# Nanobody variants against NblA

The target was phycobilisome degradation protein NblA from Oscillatoriales.

Target sequence: MMILDAIYQFPNLTVTDIFSHIYSVGRITQRDRQFIKVALLEQDLSDEEITLIDRLVYAVRRGWLQMID

Starting nanobody, numbered sequentially along its chain, as is the target: QVQLVESGGGMVQPGGSLRLSCAASGFTGSKFSMSWVRRAPGKGPEWVSTILVDGRDTDYADSVKGRFTISRDNAKNTLYLQMNSLKPEDTALYYCAKQVLDIDDERYYWGQGTQVTVSS

Predicted starting complex, target first:
Amino acid sequence: MMILDAIYQFPNLTVTDIFSHIYSVGRITQRDRQFIKVALLEQDLSDEEITLIDRLVYAVRRGWLQMID
Amino acid sequence: QVQLVESGGGMVQPGGSLRLSCAASGFTGSKFSMSWVRRAPGKGPEWVSTILVDGRDTDYADSVKGRFTISRDNAKNTLYLQMNSLKPEDTALYYCAKQVLDIDDERYYWGQGTQVTVSS
Repeated sequence: MMILDAIYQFPNLTVTDIFSHIYSVGRITQRDRQFIKVALLEQDLSDEEITLIDRLVYAVRRGWLQMID
Repeated sequence: QVQLVESGGGMVQPGGSLRLSCAASGFTGSKFSMSWVRRAPGKGPEWVSTILVDGRDTDYADSVKGRFTISRDNAKNTLYLQMNSLKPEDTALYYCAKQVLDIDDERYYWGQGTQVTVSS
């Protein structure tokens, strides 16, 4: 388990929690990307949650976040 | 179904101005980043500008900074590009674009484009 993925040991994580974590560390892991993908497919996301995901996708496209595989 | 329809293109002389519009449907434009991308004859796509969701932050390619302004009208679900001080190298088919909401998918939704031609 990557140290950056330790957040996934907590129950009931939200898109908002993951967004705040990714921005605080400046890195986005494969587990983070999988969480967001599942949320988009399987959760009834609020407008705010969708907006946070849009911000993450743009930040990755611009190279503002370090992609970790 | 996401649809994007660009308009406002035309022929202008160097130094002229045009305002492009993009009517969006199938999503609420104010909740997403929206971009303009252009394609000159015989060339690949070139990113022009993006307007972000929060704080109305904007981002521009160096080649258009100070001349182009991206904006949007949330009530009309419409994206704009104000183009001033146009140059012959701005001649291109201009597309409105919305990114696919998937970090691993680098594709965009695109409209048909609107042609801008800058020549004397």

All structures and binding outcomes here were predicted by computer, not measured.

## The three binding loops

Where Phe32Ser + Asp59Leu + Tyr108Phe was made, the binder's predicted affinity slipped below that of the starting design. These replacements removed an aromatic ring from CDR1, a negative charge from CDR2 and a hydroxyl from CDR3. Neither design could be placed reliably on the target, so no particular contact explained the decline.

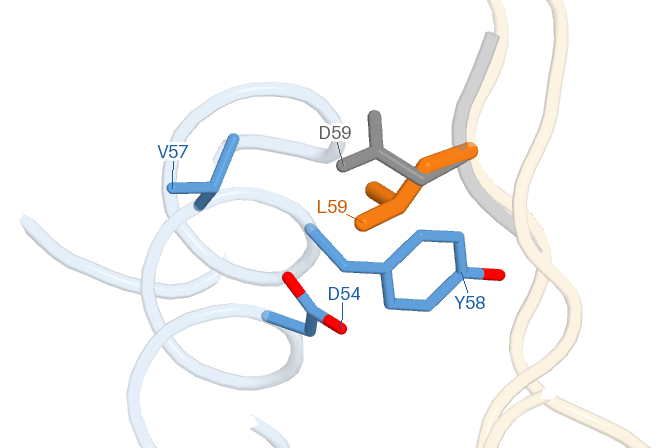
Asp59Leu is shown near target Asp54, Val57 and Tyr58, with the old binder laid onto the new pose, the old side chain gray, the new one orange and target residues blue. Only one of the repeated predictions is pictured each time, with dashes for its possible hydrogen bonds; the text counts only contacts that most of the models share.

The Asp59Trp + Val100Ile + Asp102Glu variant was expected to bind less avidly than the start, which remained the best design so far. Two CDR3 side chains each grew by a carbon, while a small CDR2 acid became a bulky aromatic. The latter was the biggest chemical change, but its effect could not be separated from the others.

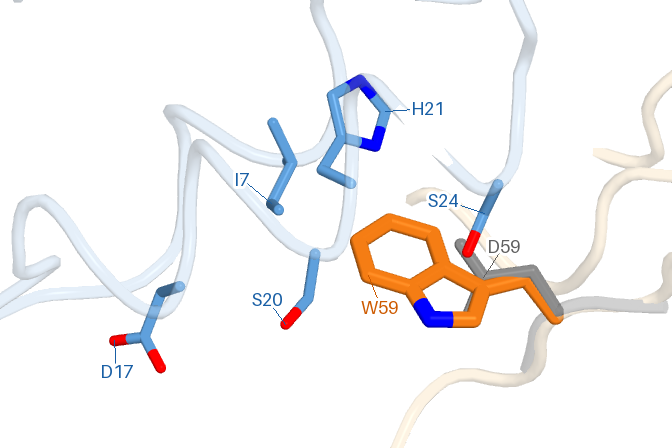
Asp59Trp is overlaid on the new pose beside target Ile7, Asp17, Ser20, His21 and Ser24.

With Leu101Ile, the modelled complex seemed about as tightly bound as the starting one. This CDR3 replacement moved a branch closer to the backbone while preserving size and hydrophobicity, which may be why it mattered little. The binding position remained uncertain, and leucine was kept.

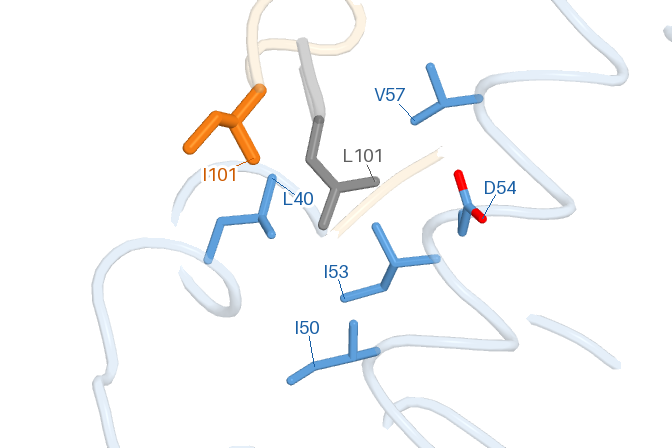
Leu101Ile appears with target Leu40, Ile50, Ile53, Asp54 and Val57.

Phe32Lys + Thr50Trp + Val53Tyr left the binder's predicted potency about level with the start. CDR1 traded a ring for a positive charge, and CDR2 gained two large aromatics. Without a dependable structure, three harmless changes could not be distinguished from opposing effects that cancelled. None was carried forward.

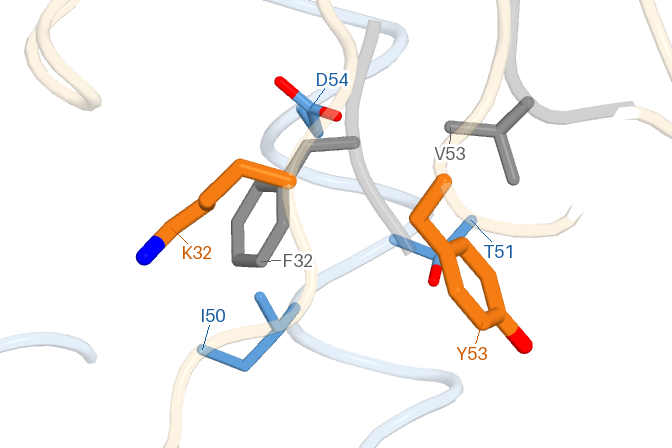
Phe32Lys and Val53Tyr are drawn beside target Ile50, Thr51 and Asp54.

Where Phe32Tyr was made alone, computed affinity was roughly preserved. The added hydroxyl on this CDR1 ring appeared to be tolerated, although the model could not establish what it faced. Phenylalanine stayed.

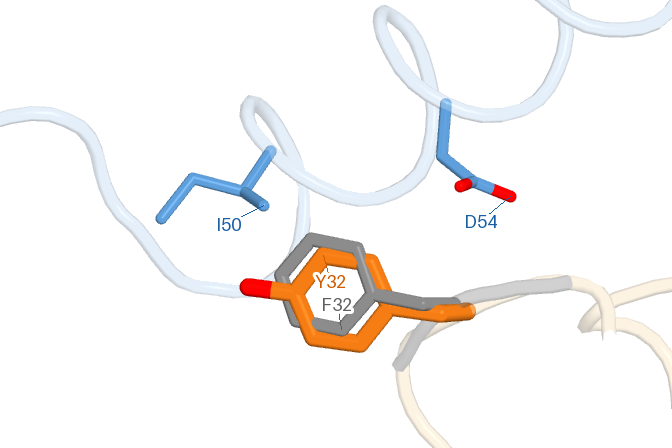
Phe32Tyr is shown with target Ile50 and Asp54.

The Phe32Lys + Thr50Val + Asp59Thr variant was predicted to bind less avidly than the start, again without a trustworthy placement. All three designs that had removed the binder's Asp59 had now fared worse. That suggested a role for this CDR2 acid, although each design had carried other replacements too.

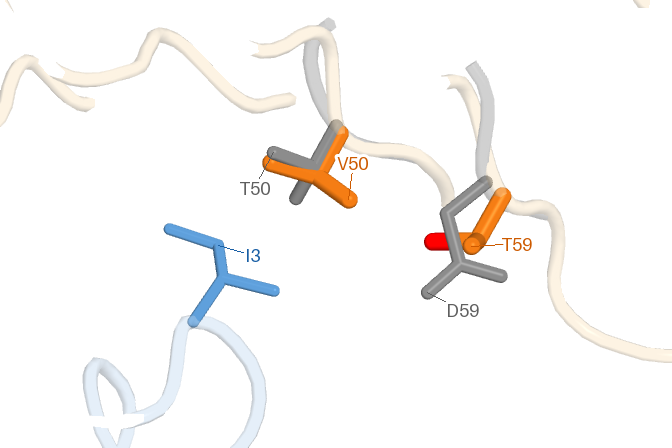
Asp59Thr and Thr50Val are overlaid on the new pose near target Ile3.

With Lys31Tyr + Ser33Ile + Ile103Lys, the modelled complex seemed more loosely bound than the starting one. CDR1 lost a charge and a small hydrogen-bonding side chain, while a hydrophobic CDR3 residue became positively charged. The geometry was too uncertain to show which change mattered.

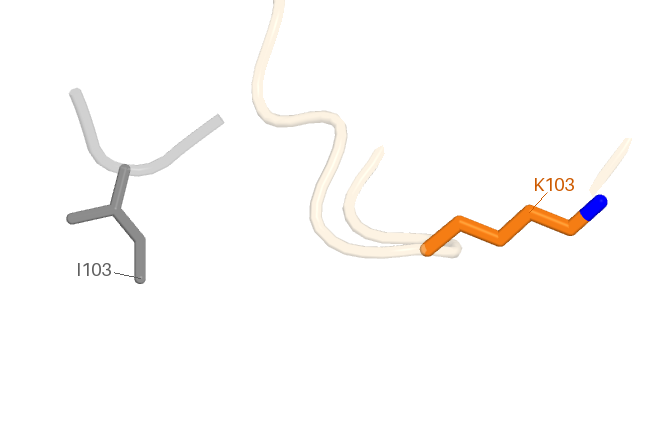
Ile103Lys is overlaid on the new pose, with no target residue near enough to draw.

Gln99Tyr rendered the binder neither more nor less potent in the predictions. Tyrosine, like glutamine, can donate and accept hydrogen bonds, so it may have been an adequate substitute in CDR3. There were no reliable contacts to test that idea, and glutamine was retained.

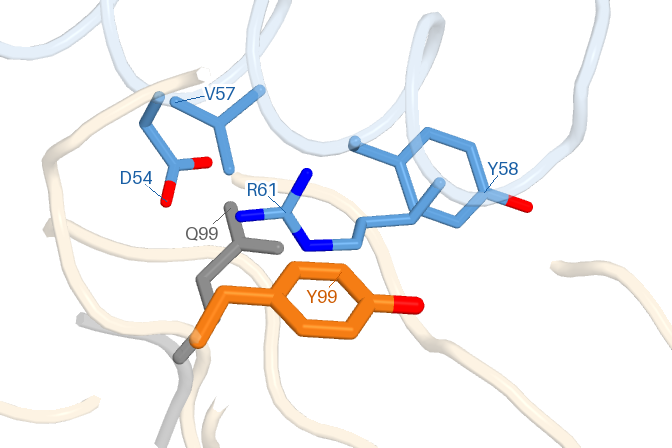
Gln99Tyr appears among target Asp54, Val57, Tyr58 and Arg61.

Where Leu52Tyr + Gln99Phe + Leu101Phe was made, predicted affinity fell below the start's. Aromatic rings can bury much surface, but they need room, and phenylalanine lacks glutamine's hydrogen-bonding groups. Either could have mattered in these CDR2 and CDR3 positions, though the binder's placement remained unresolved.

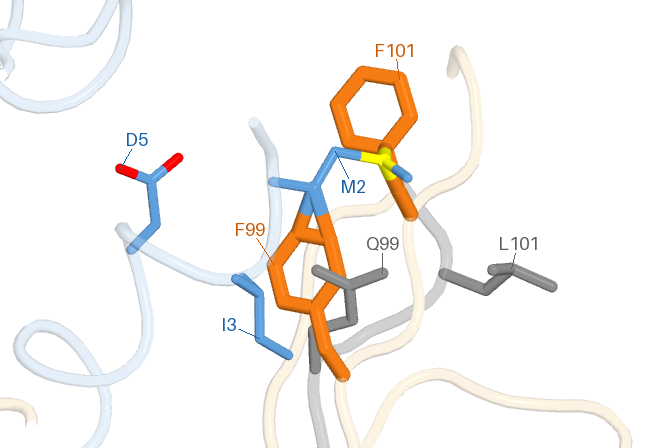
Gln99Phe and Leu101Phe are overlaid on the new pose near target Met2, Ile3 and Asp5.

The Leu52Trp variant was expected to bind about as well as the start and was not kept. Its contacts were also uncertain. Still, tolerance of so large a ring in CDR2 argued against bulk at position 52 as the sole cause of the preceding decline.

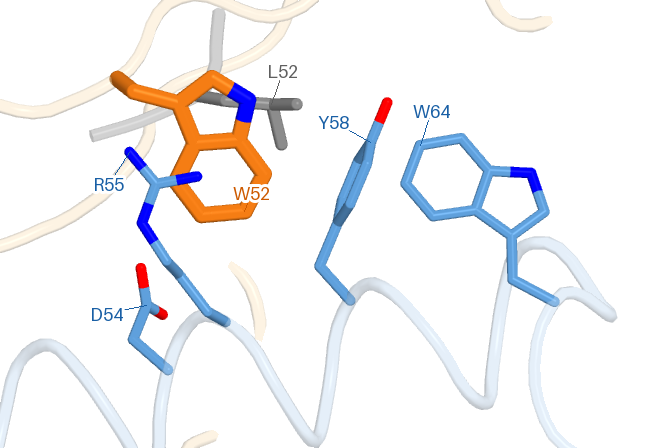
Leu52Trp is drawn with target Asp54, Arg55, Tyr58 and Trp64.

## Positions 31 and 53 in CDR1 and CDR2

With Lys31Leu, the modelled complex seemed more tightly bound, and this became the best design so far. The nanobody could now be placed on the target with some confidence, yet Leu31 itself made no consistent contact there. Removing a positive charge may have eased the approach to a surface rich in arginine, or changed how CDR1 sat. Direct contacts did not explain the gain.

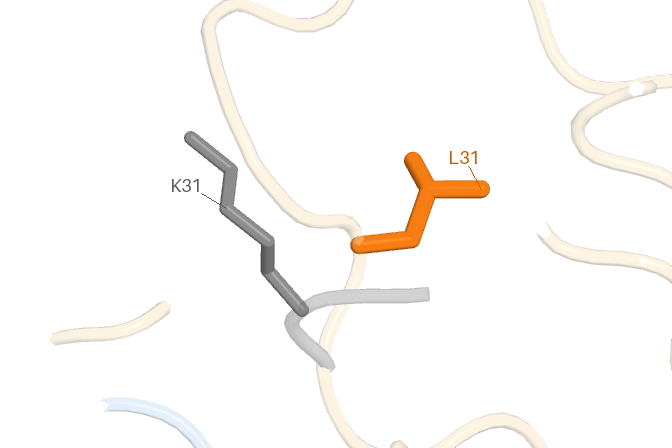
Lys31Leu is overlaid on the new pose, with no target residue within drawing distance.

Val53Ala, added to the Leu31 design, rendered the binder less potent in the predictions. Val53 had rested against target Ile50, Thr51 and Asp54, with a backbone hydrogen bond to that aspartate. Alanine kept the backbone groups but offered less surface, and the variant had no dependable placement. It was perhaps too small to support this part of CDR2, which did not mean that only valine would serve.

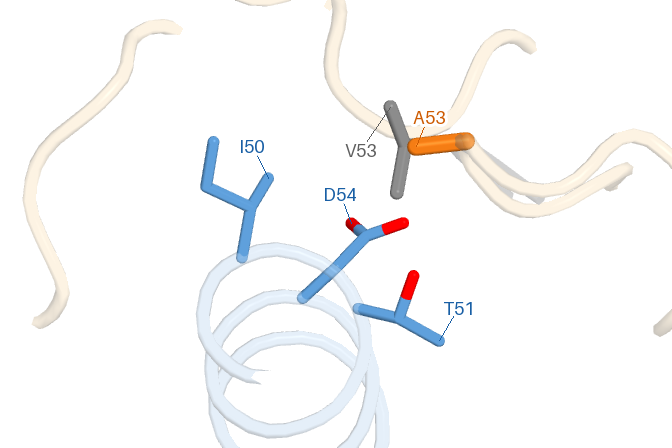
Val53Ala is shown beside target Ile50, Thr51 and Asp54.

## The target's charged helical surface

Where Ser33Arg + Thr50Lys + Asp54His was made, predicted affinity dropped far below that of the Leu31 design. The binder's Ser33 had hydrogen-bonded to target Asp54 through both backbone and side chain, and its Thr50 had lain against target Tyr58. The binder's own Asp54 had touched target Thr51 and formed a salt bridge with target Arg55.

No reliable arrangement emerged for the variant. Long positive side chains may have crowded sites suited to small residues, while histidine could not supply the negative charge for the salt bridge.

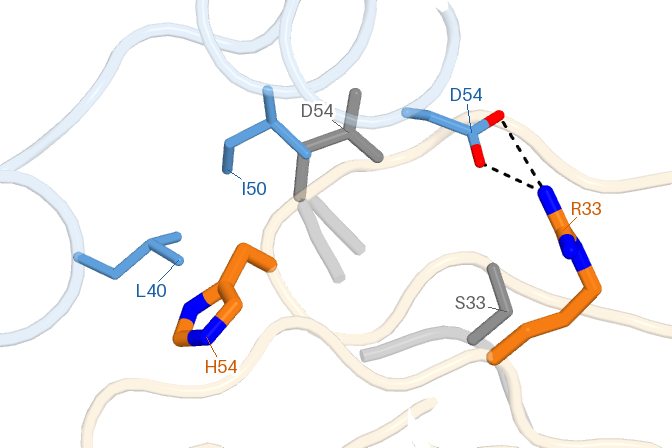
Binder replacements Asp54His and Ser33Arg are overlaid on the new pose near target Leu40, Ile50 and Asp54.

The Thr50Ile + Gln99Asp + Ile103Asp variant was predicted to bind far less avidly than the best design so far. Besides altering the CDR2 residue against target Tyr58, it shortened Gln99, which had hydrogen-bonded to target Arg61. It also charged Ile103, which had nestled against target Arg33, Lys37, Val57 and Val60 while its backbone bonded to Arg61. Burying a carboxylate against valines is costly because they cannot replace the water it loses. That was a plausible contributor, but the new contacts were unresolved and no replacement was isolated.

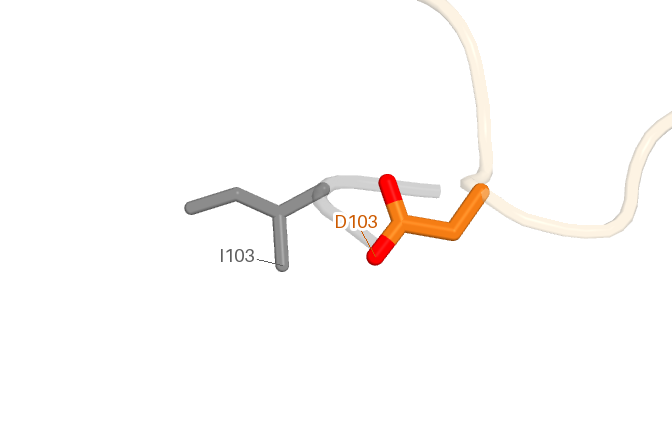
Ile103Asp is overlaid on the new pose, with no target residue close enough to show.

With Asp57Gln + Asp102Asn + Asp104Met, the modelled complex seemed far more loosely bound than the Leu31 design and lost its well-defined arrangement. All three acids had formed salt bridges: Asp57 in CDR2 with target Arg55, Asp102 in CDR3 with target Lys37, and Asp104 with target Arg33 and Lys37. Neutralizing them together probably removed much of the attraction to this positive surface, although each bridge need not have been essential.

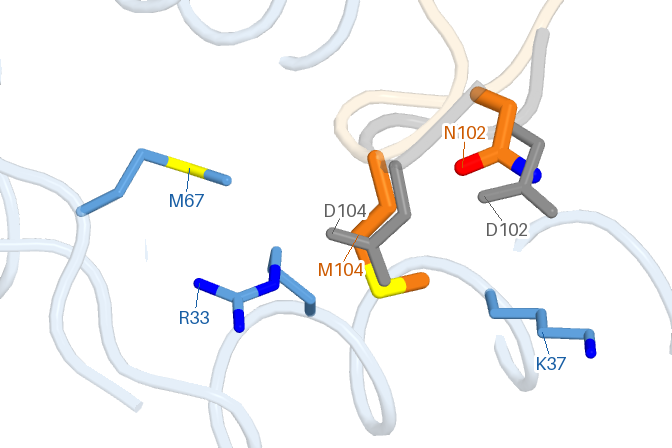
Asp104Met and Asp102Asn appear with target Arg33, Lys37 and Met67.

Phe32Tyr + Asp59Leu + Gln99Asp was computed to render the binder less potent than the Leu31 design, which stayed in place. Phe32 had contacted target Leu40, Ile50 and Asp54, while Asp59 had hydrogen-bonded to target Tyr58 and paired with target Arg62. The variant could not be positioned confidently. Since Phe32Tyr alone had been neutral in the starting design, suspicion fell on leucine's inability to make those polar bonds and on disturbance of Gln99's bond to target Arg61.

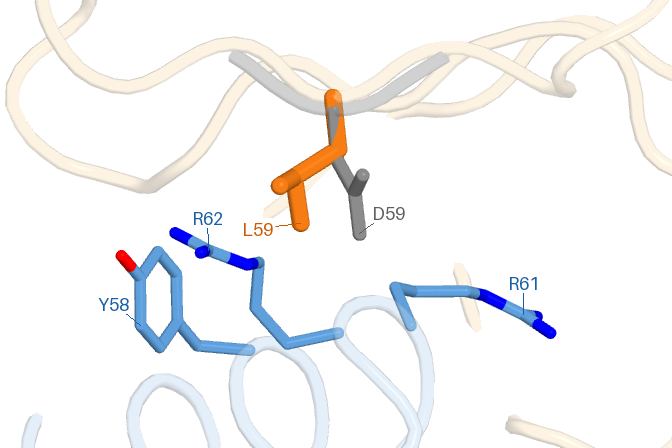
Asp59Leu is overlaid on the new pose beside target Tyr58, Arg61 and Arg62.

## The target helix from Asp47 to Tyr58

Where Phe32Leu + Leu52Phe + Val53Asn was made, predicted affinity climbed above that of the Leu31 design, and all three replacements were carried forward. Leu32 kept contact with target Ile50 and Asp54 but no longer reached Leu40. Phe52 retained target Arg55 and Tyr58 but lost Asp54, and Asn53 only grazed target Thr51.

The replaced residues therefore did little to explain the gain directly. Elsewhere, the binder's Asp57 settled against target Arg55, and its Gln99 gained contact with target Val57 and a hydrogen bond to the backbone of target Asp54. Meanwhile, target Lys37 lost its salt bridge with binder Asp102 and its packing with binder Asp104. The benefit may have come from a shift in how the loops sat together.

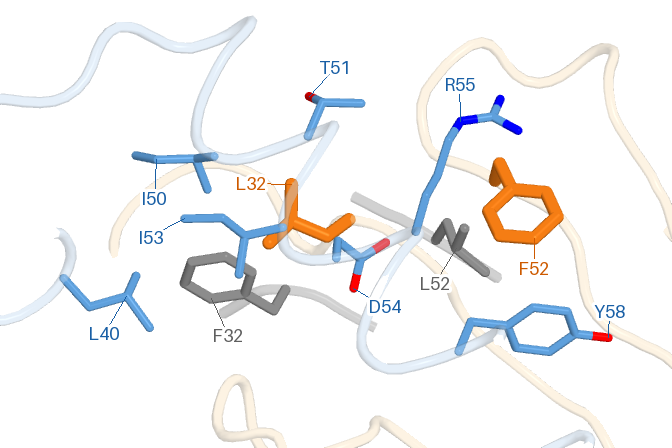
Phe32Leu and Leu52Phe are shown with target Leu40, Ile50, Thr51, Ile53, Asp54, Arg55 and Tyr58.

The Gly29Phe + Leu32Phe + Phe52Leu variant was expected to bind more avidly than the best design so far, and it was adopted. Positions 32 and 52 returned to their starting residues: Phe32 met target Ile50 and Asp54 as leucine had, and Leu52 kept target Tyr58 while giving up Arg55. Phe29, like the glycine before it, had no lasting contact with the target.

Nearby, the binder's Leu31 now leaned on target Asp47 and made a backbone hydrogen bond to target Thr51, against which Asn53 also packed. Binder Asp57 lost its packing on target Arg55, and the backbones of Asp102 and Ile103 lost their bonds to target Arg61. Replacing a flexible glycine may have reshaped CDR1, but that effect was not separated from the two reversions.

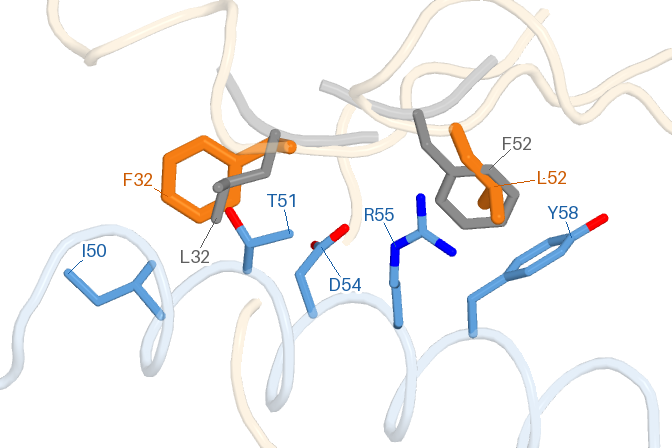
Leu32Phe and Phe52Leu appear with target Ile50, Thr51, Asp54, Arg55 and Tyr58.

## The whole interface

That design was the best overall. It differed from the start by Gly29Phe + Lys31Leu + Val53Asn and was predicted to bind far better, with an interface modelled at moderate confidence.

Final sequence: QVQLVESGGGMVQPGGSLRLSCAASGFTFSLFSMSWVRRAPGKGPEWVSTILNDGRDTDYADSVKGRFTISRDNAKNTLYLQMNSLKPEDTALYYCAKQVLDIDDERYYWGQGTQVTVSS

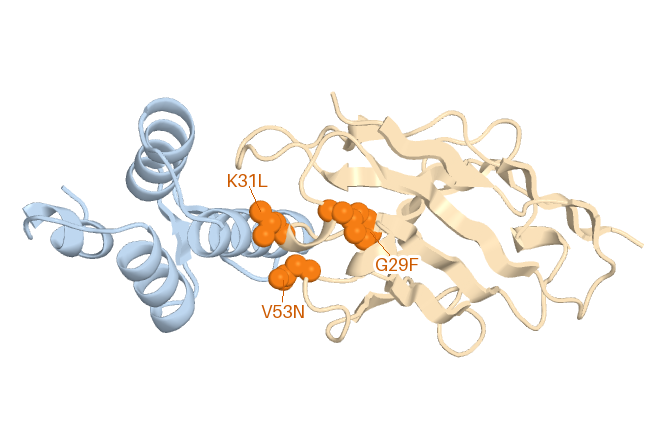
The final complex is shown with the target pale blue, the binder pale orange and the side chains that differ from the start as orange spheres.

The predictions favored acidic binder residues facing the target's positive charges: Asp54 and Asp57 at target Arg55, Asp59 at target Arg62, and Asp104 at target Arg33 and Lys37. Neutral polar residues supplied hydrogen bonds, with Ser33 and Gln99 engaging target Asp54 and Asn53 engaging target Arg55. The CDR3 backbone held target Arg61 through Val100, Asp105 and Arg107.

The favored design also covered the target's hydrophobic surface. Phe32 met target Ile50, Thr50 and Leu52 met target Tyr58, Leu101 met target Leu40 and Ile53, and Ile103 met target Ile28, Leu56 and Val60. Leucine in place of lysine at binder position 31 was the only replacement predicted to help when made alone.

The predictions tolerated several side chains at binder positions 32 and 52 but disfavored alanine at 53. On the less specific evidence of combined replacements, they also argued against stripping away the binder's acids, putting long positive residues at 33 and 50, shortening Gln99 to aspartate, or placing either charge at 103.